The target is the sigma-54 modulation protein from Nonlabens.

Target sequence (possibly a single domain): MIHFNYVHVPTNKKLEKFTTEKLQVLHEESKIRRIDITYKKMFDIKNRTREVAMIQVSLSNKNVFCEIESLNFKKSVSIAVDTLMNELVEEHNLLSA

Starting minibinder: DAELDRQLEAVVQEVDDPAERARRRALIRRHARQIRRAYRRLKEALGAAEVVVMYRDNGSVALVFLDENGDILVTRSFRDN

Predicted structure:
Amino acid sequence: MIHFNYVHVPTNKKLEKFTTEKLQVLHEESKIRRIDITYKKMFDIKNRTREVAMIQVSLSNKNVFCEIESLNFKKSVSIAVDTLMNELVEEHNLLSA
Amino acid sequence: DAELDRQLEAVVQEVDDPAERARRRALIRRHARQIRRAYRRLKEALGAAEVVVMYRDNGSVALVFLDENGDILVTRSFRDN
């Protein structure tokens, strides 16, 4: 149900565990069928390495996606999960409140 | 969010080609709610001093969140598949 992808980045089981634990907040609010996480590195405009987390959450009738770049994967994952939680809450019509 | 709207329009206006302008407007419109939400929410959550909107070579619109010193805290990107 959770799928990890690495783009030119070594696999990291500790990072996968951290990501899985962060993702648990999503399971209570949504009917999620699949979560895809991609870890990759990019360079910023000053040629410094940035660590990118791309997370796609597949629901029954749509996908929700977030891409965050920061200094490290844990920070990027944390921000991406928080962003996705807010967007899934919006999907559950909390905006009507 | 007049500042956000100004910067989004600037990204469109920085090119002269009408087809490219249309492409950039379409991308911004498709992600408009998420861009506004990210602008408000992440700026506050990160304590960012400034947010810069830019269009990247990979065809994405990015919100770059900066600290007081102008260092990049976080970048959130929006792109089509």

Every structure and binding outcome described here was computed, and none was measured.

The first variant combined R41N in the binder's second helix with T75M and R76D in its third strand, and was predicted to impair binding. N41 only grazed target N86, against which the arginine had rested. M75 kept a backbone hydrogen bond to target E69 but lost the side-chain packing there. D76 still lay against target I68, but gave up the contact with C66 and the salt bridge to E87. Added negative charge may have been unwelcome on this acidic surface, although the three mutations were not separated. The starting sequence remained the working design.

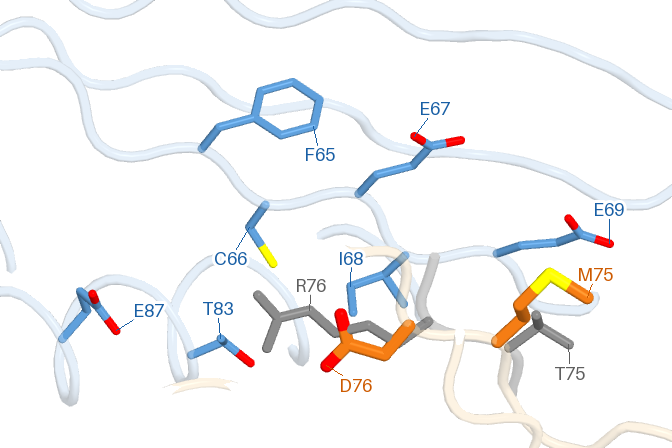
R76D and T75M near target C66, I68, E69 and E87, with old side chains in gray, new ones in orange and target residues in blue. These views use one predicted model apiece and draw its polar contacts as dashes; only those that persist from model to model count as bonds in the text.

R37K and R41L in the second helix, together with R76K, were predicted to impair binding severely. K37 kept the salt bridge to target E90 and also reached E87 and the backbone of N86. However, L41 made little contact with target N86, K76 no longer paired with E87, and binder Q34 came away from that same glutamate. New polar contacts at one position evidently did not offset the changes around it.

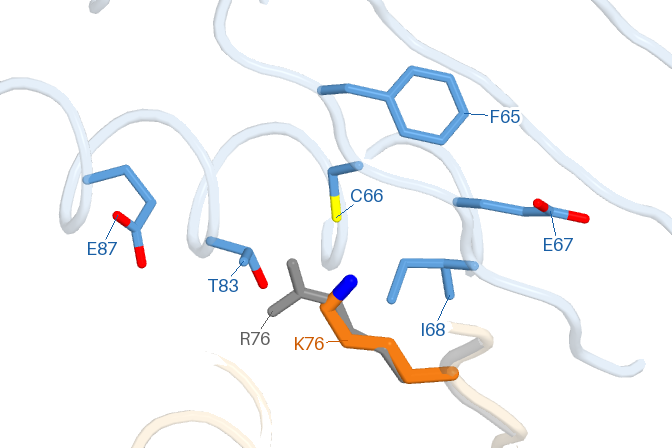
R76K beside target C66, I68 and E87.

A large loss of binding was predicted for Q34M and R37Q with the first-strand mutation R56W. The original residues had packed against target E87 and formed salt bridges with E90 and E69, respectively. The variant could not be placed reliably on the target, so its contacts were unknown. Removing two positive charges opposite glutamates may have contributed.

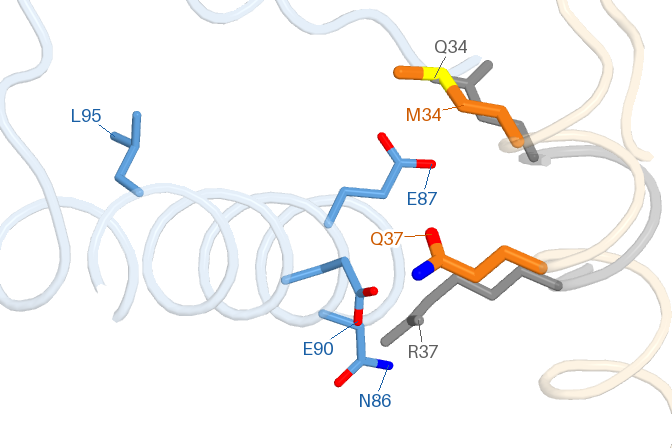
R37Q and Q34M near target N86, E87 and E90.

R79K, alone in the binder's terminal loop, was predicted to impair binding. The arginine had formed a salt bridge with target E67 while lying near the like-charged K40. Lysine lost the bridge but stayed close to K40. This suggested that the reach and broad guanidinium group of arginine mattered here, beyond its charge.

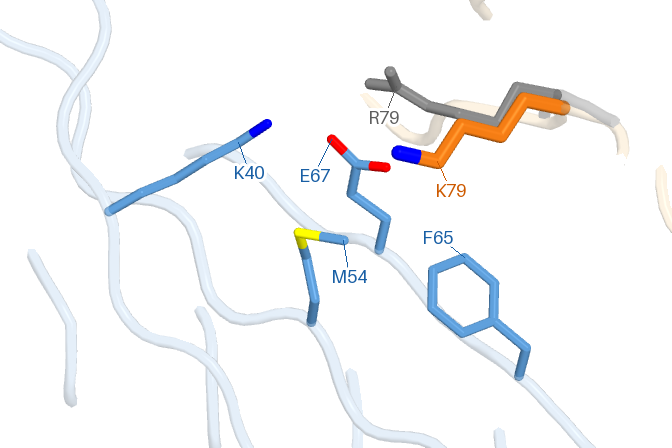
R79K between target K40 and E67.

The next variant carried R33N and L46S in the second helix along with R56E, and was predicted to impair binding greatly. Binder R33 and L46 had only brushed target E90 and I79, whereas R56 had paired with E69. No dependable bound arrangement emerged. Repulsion between the new glutamate and target E69 was one plausible cause, and the loss of a hydrophobic helix residue was another.

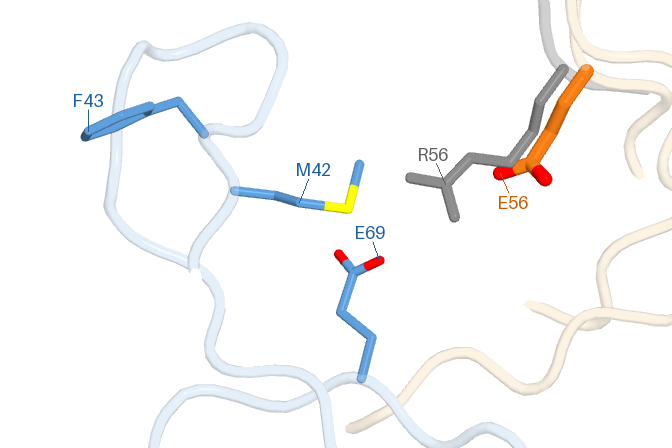
R56E near target M42, F43 and E69.

Combining R56E with R33V and L42I was also predicted to impair binding sharply. Binder L42 had lain at the edge of target I79, and again the complex was too uncertain for new contacts to be read. The recurrence cast suspicion on the charge reversal at position 56, but did not isolate it: valine and isoleucine branch at the beta carbon and tend to suit helices less well than the residues they replaced.

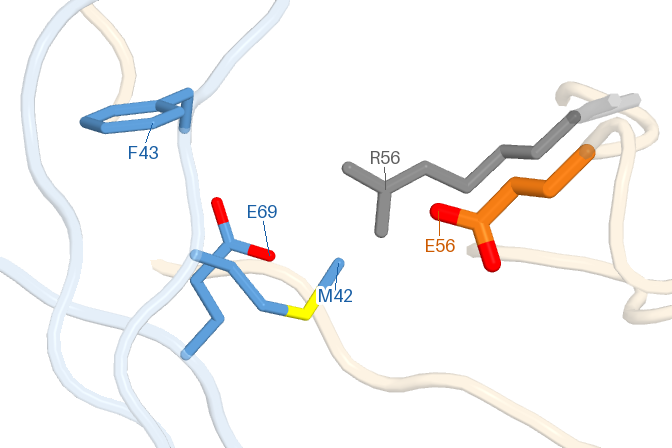
R56E shown with target E69 and the neighboring M42 and F43.

For the single third-strand mutation V74T, the prediction was impaired binding. Threonine packed against target I79 as valine had, and binder R41 even gained a hydrogen bond to target N86. The two side chains are similar in shape, so the likely cost was placing a hydroxyl group against a hydrophobic surface.

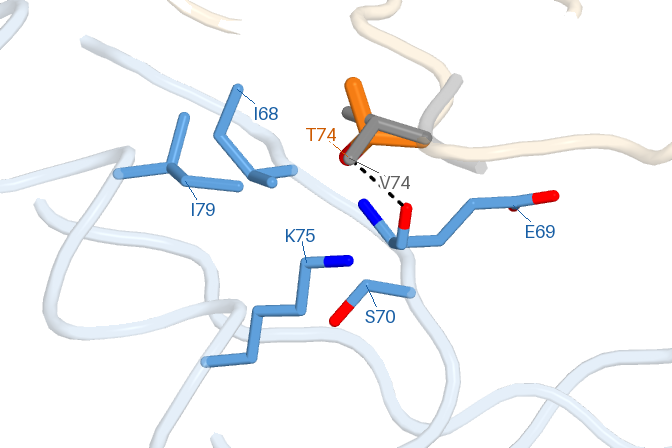
V74T beside target I68 and I79.

A45M in the second helix, with G70D and D71E in the loop before the third strand, was predicted to improve binding. None of the original residues had made a persistent contact. The longer M45 reached target I79, D70 hydrogen-bonded through its backbone to target K46, and E71 formed a salt bridge with target R48. Binder R41 also gained a salt bridge to target D82. Both added hydrophobic contact and an acid long enough to reach a basic patch could have helped. All three mutations entered the working design.

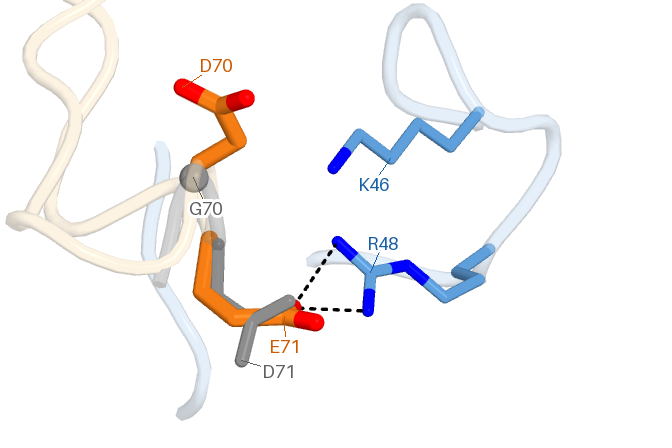
D71E and G70D near target K46 and R48.

On this new background, L42M, I72L and V74I were predicted to impair binding substantially. M42 settled against target T83, and I74 touched I68 as well as I79. In the loop, however, L72 left target D44 and I45 for R50. Binder M54 lost its contact with target I45, and the hydrogen bond from binder D70 disappeared. Even these conservative changes seemed to unseat the binder from the target's loop, despite new salt bridges from binder R33 and R37.

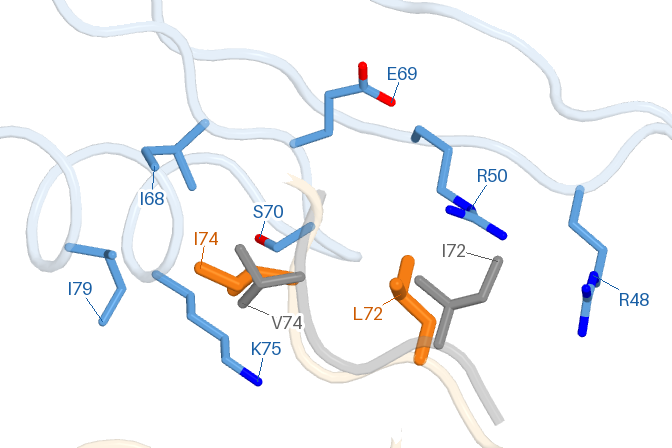
V74I and I72L with target R50, I68 and I79.

Predicted binding was greatly impaired by Q34H, R41N and the third-strand mutation S77K. H34 packed more closely on target E87, and K77 kept its backbone pairing with E67 while adding a salt bridge to E69. Yet binder R56 lost its own bridge to E69, so one pairing merely replaced another. The short N41 reached neither target D82 nor N86, and binder M45 lost I79, suggesting a looser fit between the helices.

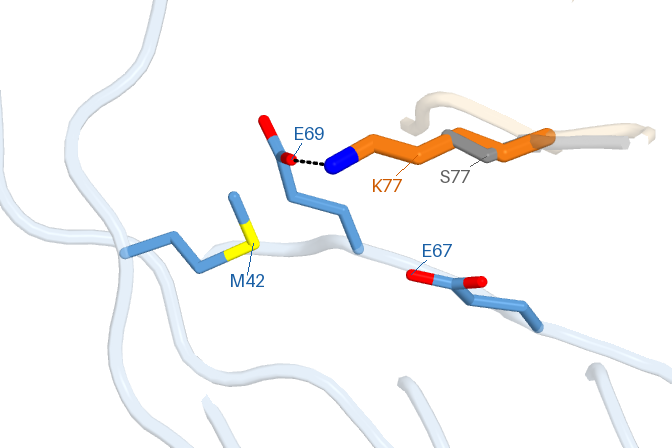
S77K near target E67 and E69.

R33H, I72Y and T75H together were predicted to impair binding heavily. Binder R33 had been peripheral, but I72 had fitted against target D44 and I45, and T75 had paired with E69. The variant had no reliable position on the target. Bulky rings may have crowded the loop and strand, though there were no contacts from which to confirm this.

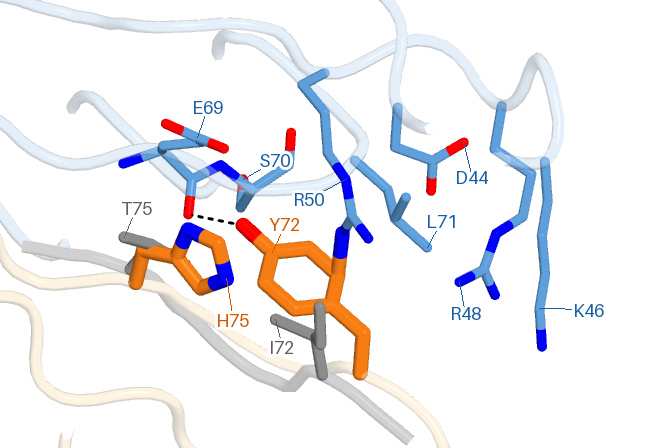
I72Y and T75H near target D44, K46, R50 and E69.

A32L, in the second helix, was predicted to leave binding essentially unchanged. Neither alanine nor leucine made lasting contact with the target, so the extra hydrophobic surface had no partner. The mutation was not kept.

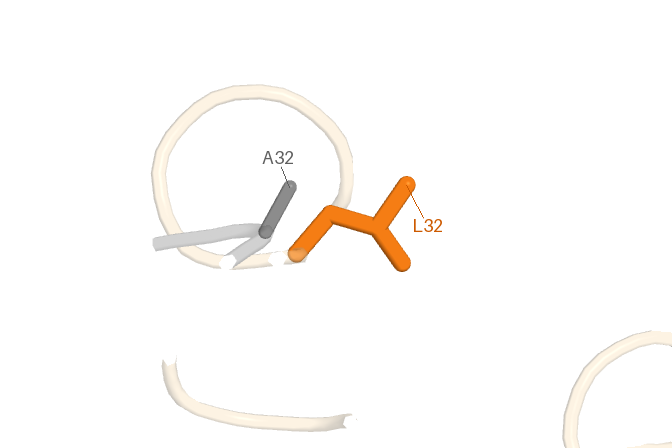
A32L, with no target residue close enough to be shown.

Little change in binding was predicted for R33Q, D70E and L73I. Q33 gave up marginal contacts with target E90 and L94, E70 preserved the backbone hydrogen bond to K46, and I73 skimmed target S70 and K75 just as leucine had. A bond made through the backbone can plausibly survive a change of side chain. The working design stayed as it was.

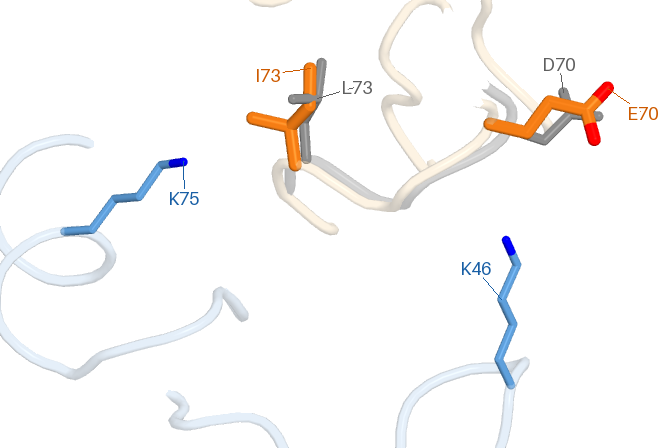
L73I and D70E near target K46 and K75.

R37L alone had no appreciable predicted effect on binding and was not adopted. In the working design, binder R37 packed against target E90 without its original salt bridge, and leucine made only glancing contact with E87 and E90. Positive charge at this position therefore appeared dispensable on this background.

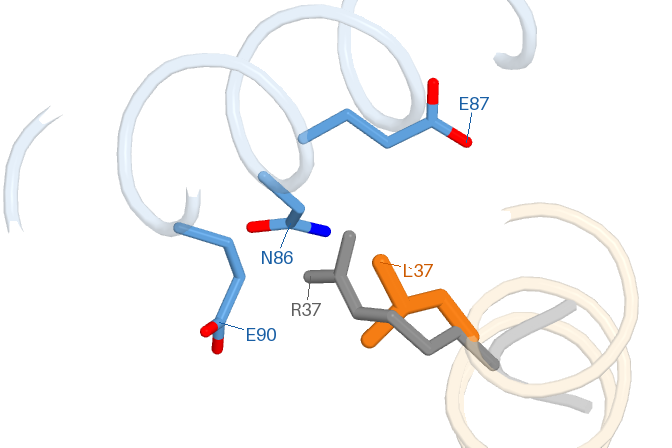
R37L beside target N86, E87 and E90.

The first-strand mutation M54I, joined by T75N and S77Y, was predicted to impair binding. N75 and Y77 preserved the backbone pairing, and both added hydrogen bonds to target E69. Meanwhile, the shorter I54 lost target I45, binder R56 lost its bridge to E69, and binder D70 lost its bond to K46. Binder I72 shifted from target D44 toward R50. The added hydrogen bonds apparently did not repay a poorer fit against the target's loop.

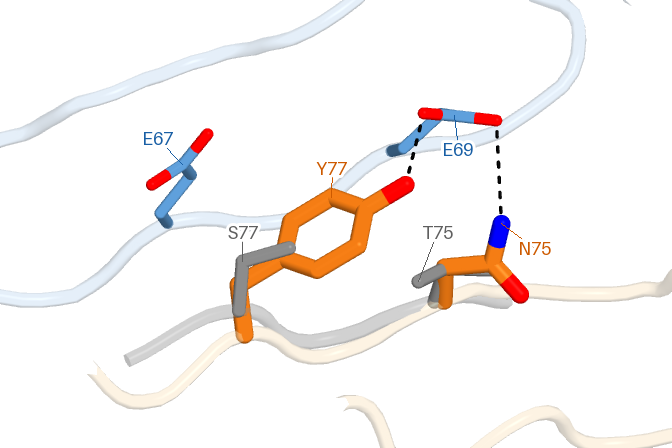
T75N and S77Y opposite target E67 and E69.

With R37K, I72L and the C-terminal N81P, binding was predicted to be impaired. K37 made a salt bridge with target E90 and a hydrogen bond to N86, while position 81 stayed out of contact. L72 again moved from target D44 and I45 to R50, and the bond between binder D70 and target K46 again vanished. The repetition suggested that isoleucine's shape helped seat this loop, although I72L was never tested alone.

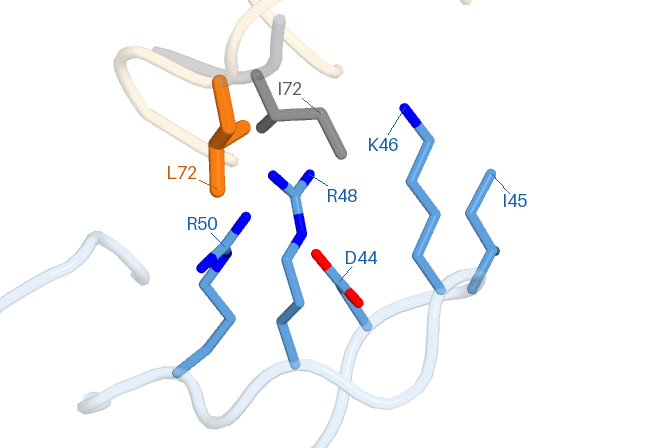
I72L among target D44, I45, K46 and R50.

R41L, R56I and D70N were predicted to impair binding markedly. N70 retained the backbone bond to target K46. L41 still packed against target N86 but could not form the salt bridge to D82, and binder M45 lost I79. I56 made neither the bridge to target E69 nor the hydrogen bond to the F43 backbone. The loss of the two long, charged side chains was the likeliest explanation.

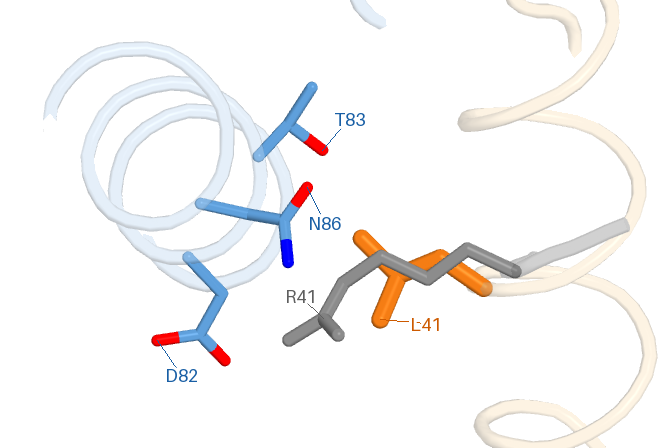
R41L near target D82, T83 and N86.

A38G, in the second helix, was predicted to improve binding and was carried into the working design. Neither residue contacted the target consistently, so the contacts did not explain the gain. Glycine usually destabilizes helices, but removing the methyl group may have allowed a small adjustment in packing.

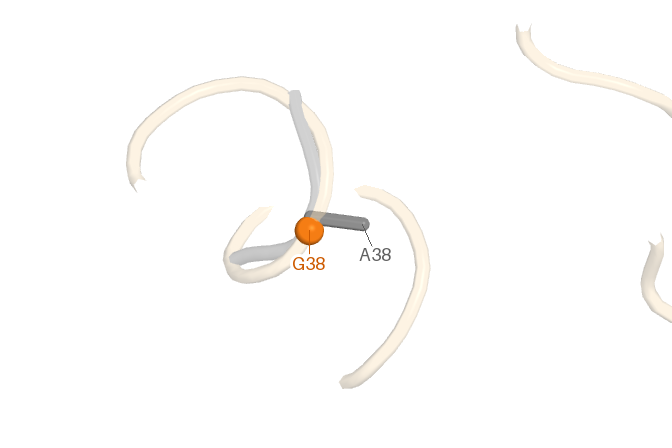
A38G, shown without target residues because none lies close enough.

R33G and R76Q, with A62Q in the second strand, were predicted to improve binding further. G33 gave up a faint contact with target L94, and Q62 came just within reach of I45 and E69. Q76 kept target I68 but lost C66 and the salt bridge to E87, which now paired with binder R37. Binder L42 packed against target I79, and R56 exchanged its bridge to E69 for packing on I45. Closer hydrophobic contact may have outweighed the lost bridges, but no single mutation could be credited. All three were kept.

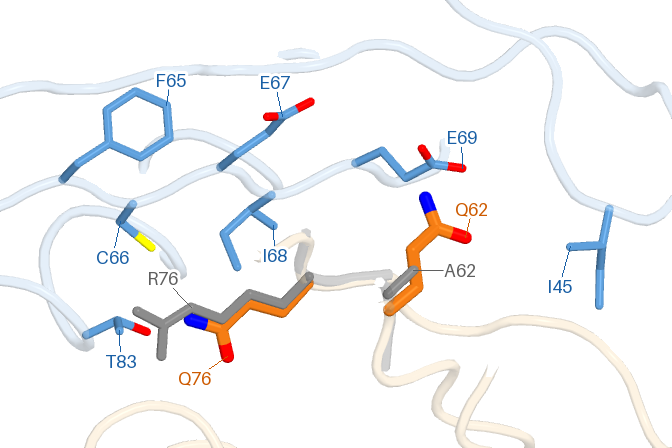
R76Q and A62Q near target I45, I68, E67 and E69.

This variant was the best overall. It carried R33G, A38G, A45M, A62Q, G70D, D71E and R76Q, had a confidently modelled interface, and was predicted to bind far better than the starting design.

Final sequence: DAELDRQLEAVVQEVDDPAERARRRALIRRHAGQIRRGYRRLKEMLGAAEVVVMYRDNGSVQLVFLDENDEILVTQSFRDN

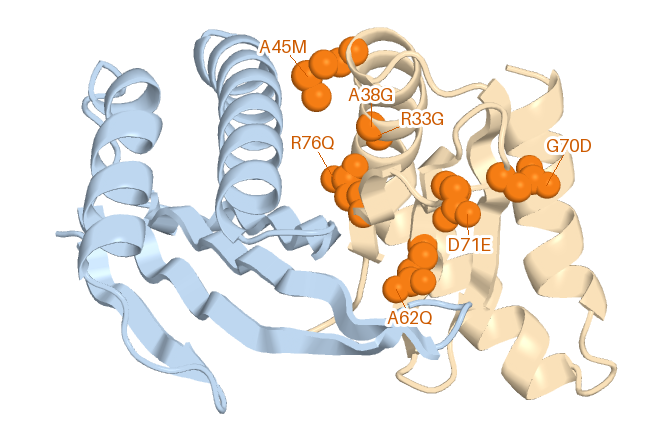
The final complex, with the target in pale blue, the binder in pale orange and side chains that differ from the start as orange spheres.

Taken together, the predictions favored a binder strand that paired through the backbones of T75 and S77 with target E69 and E67. Around it, they favored hydrophobic side chains of particular shapes: L42, M45 and V74 against target I79, and M54 and I72 against target I45. Charge was favored at specific sites, with binder R41 facing target D82, R79 facing E67 and E71 facing R48, while the backbone of binder residue 70 held target K46. Arginine was also retained at binder position 56, where every replacement belonged to a much poorer variant, although its salt bridge was not essential. Binder positions 33 and 37 tolerated uncharged residues, position 38 favored glycine over alanine, and glutamine could serve at 76 against target I68.

The predictions argued against a polar threonine at binder position 74 and lysine at 79. Less directly, since these changes came in combinations, they disfavored shortening R41, replacing I72, and placing acids at 56 or 76. Extra hydrogen bonds and salt bridges brought no predicted benefit when the packing against target I45 or I79 was lost.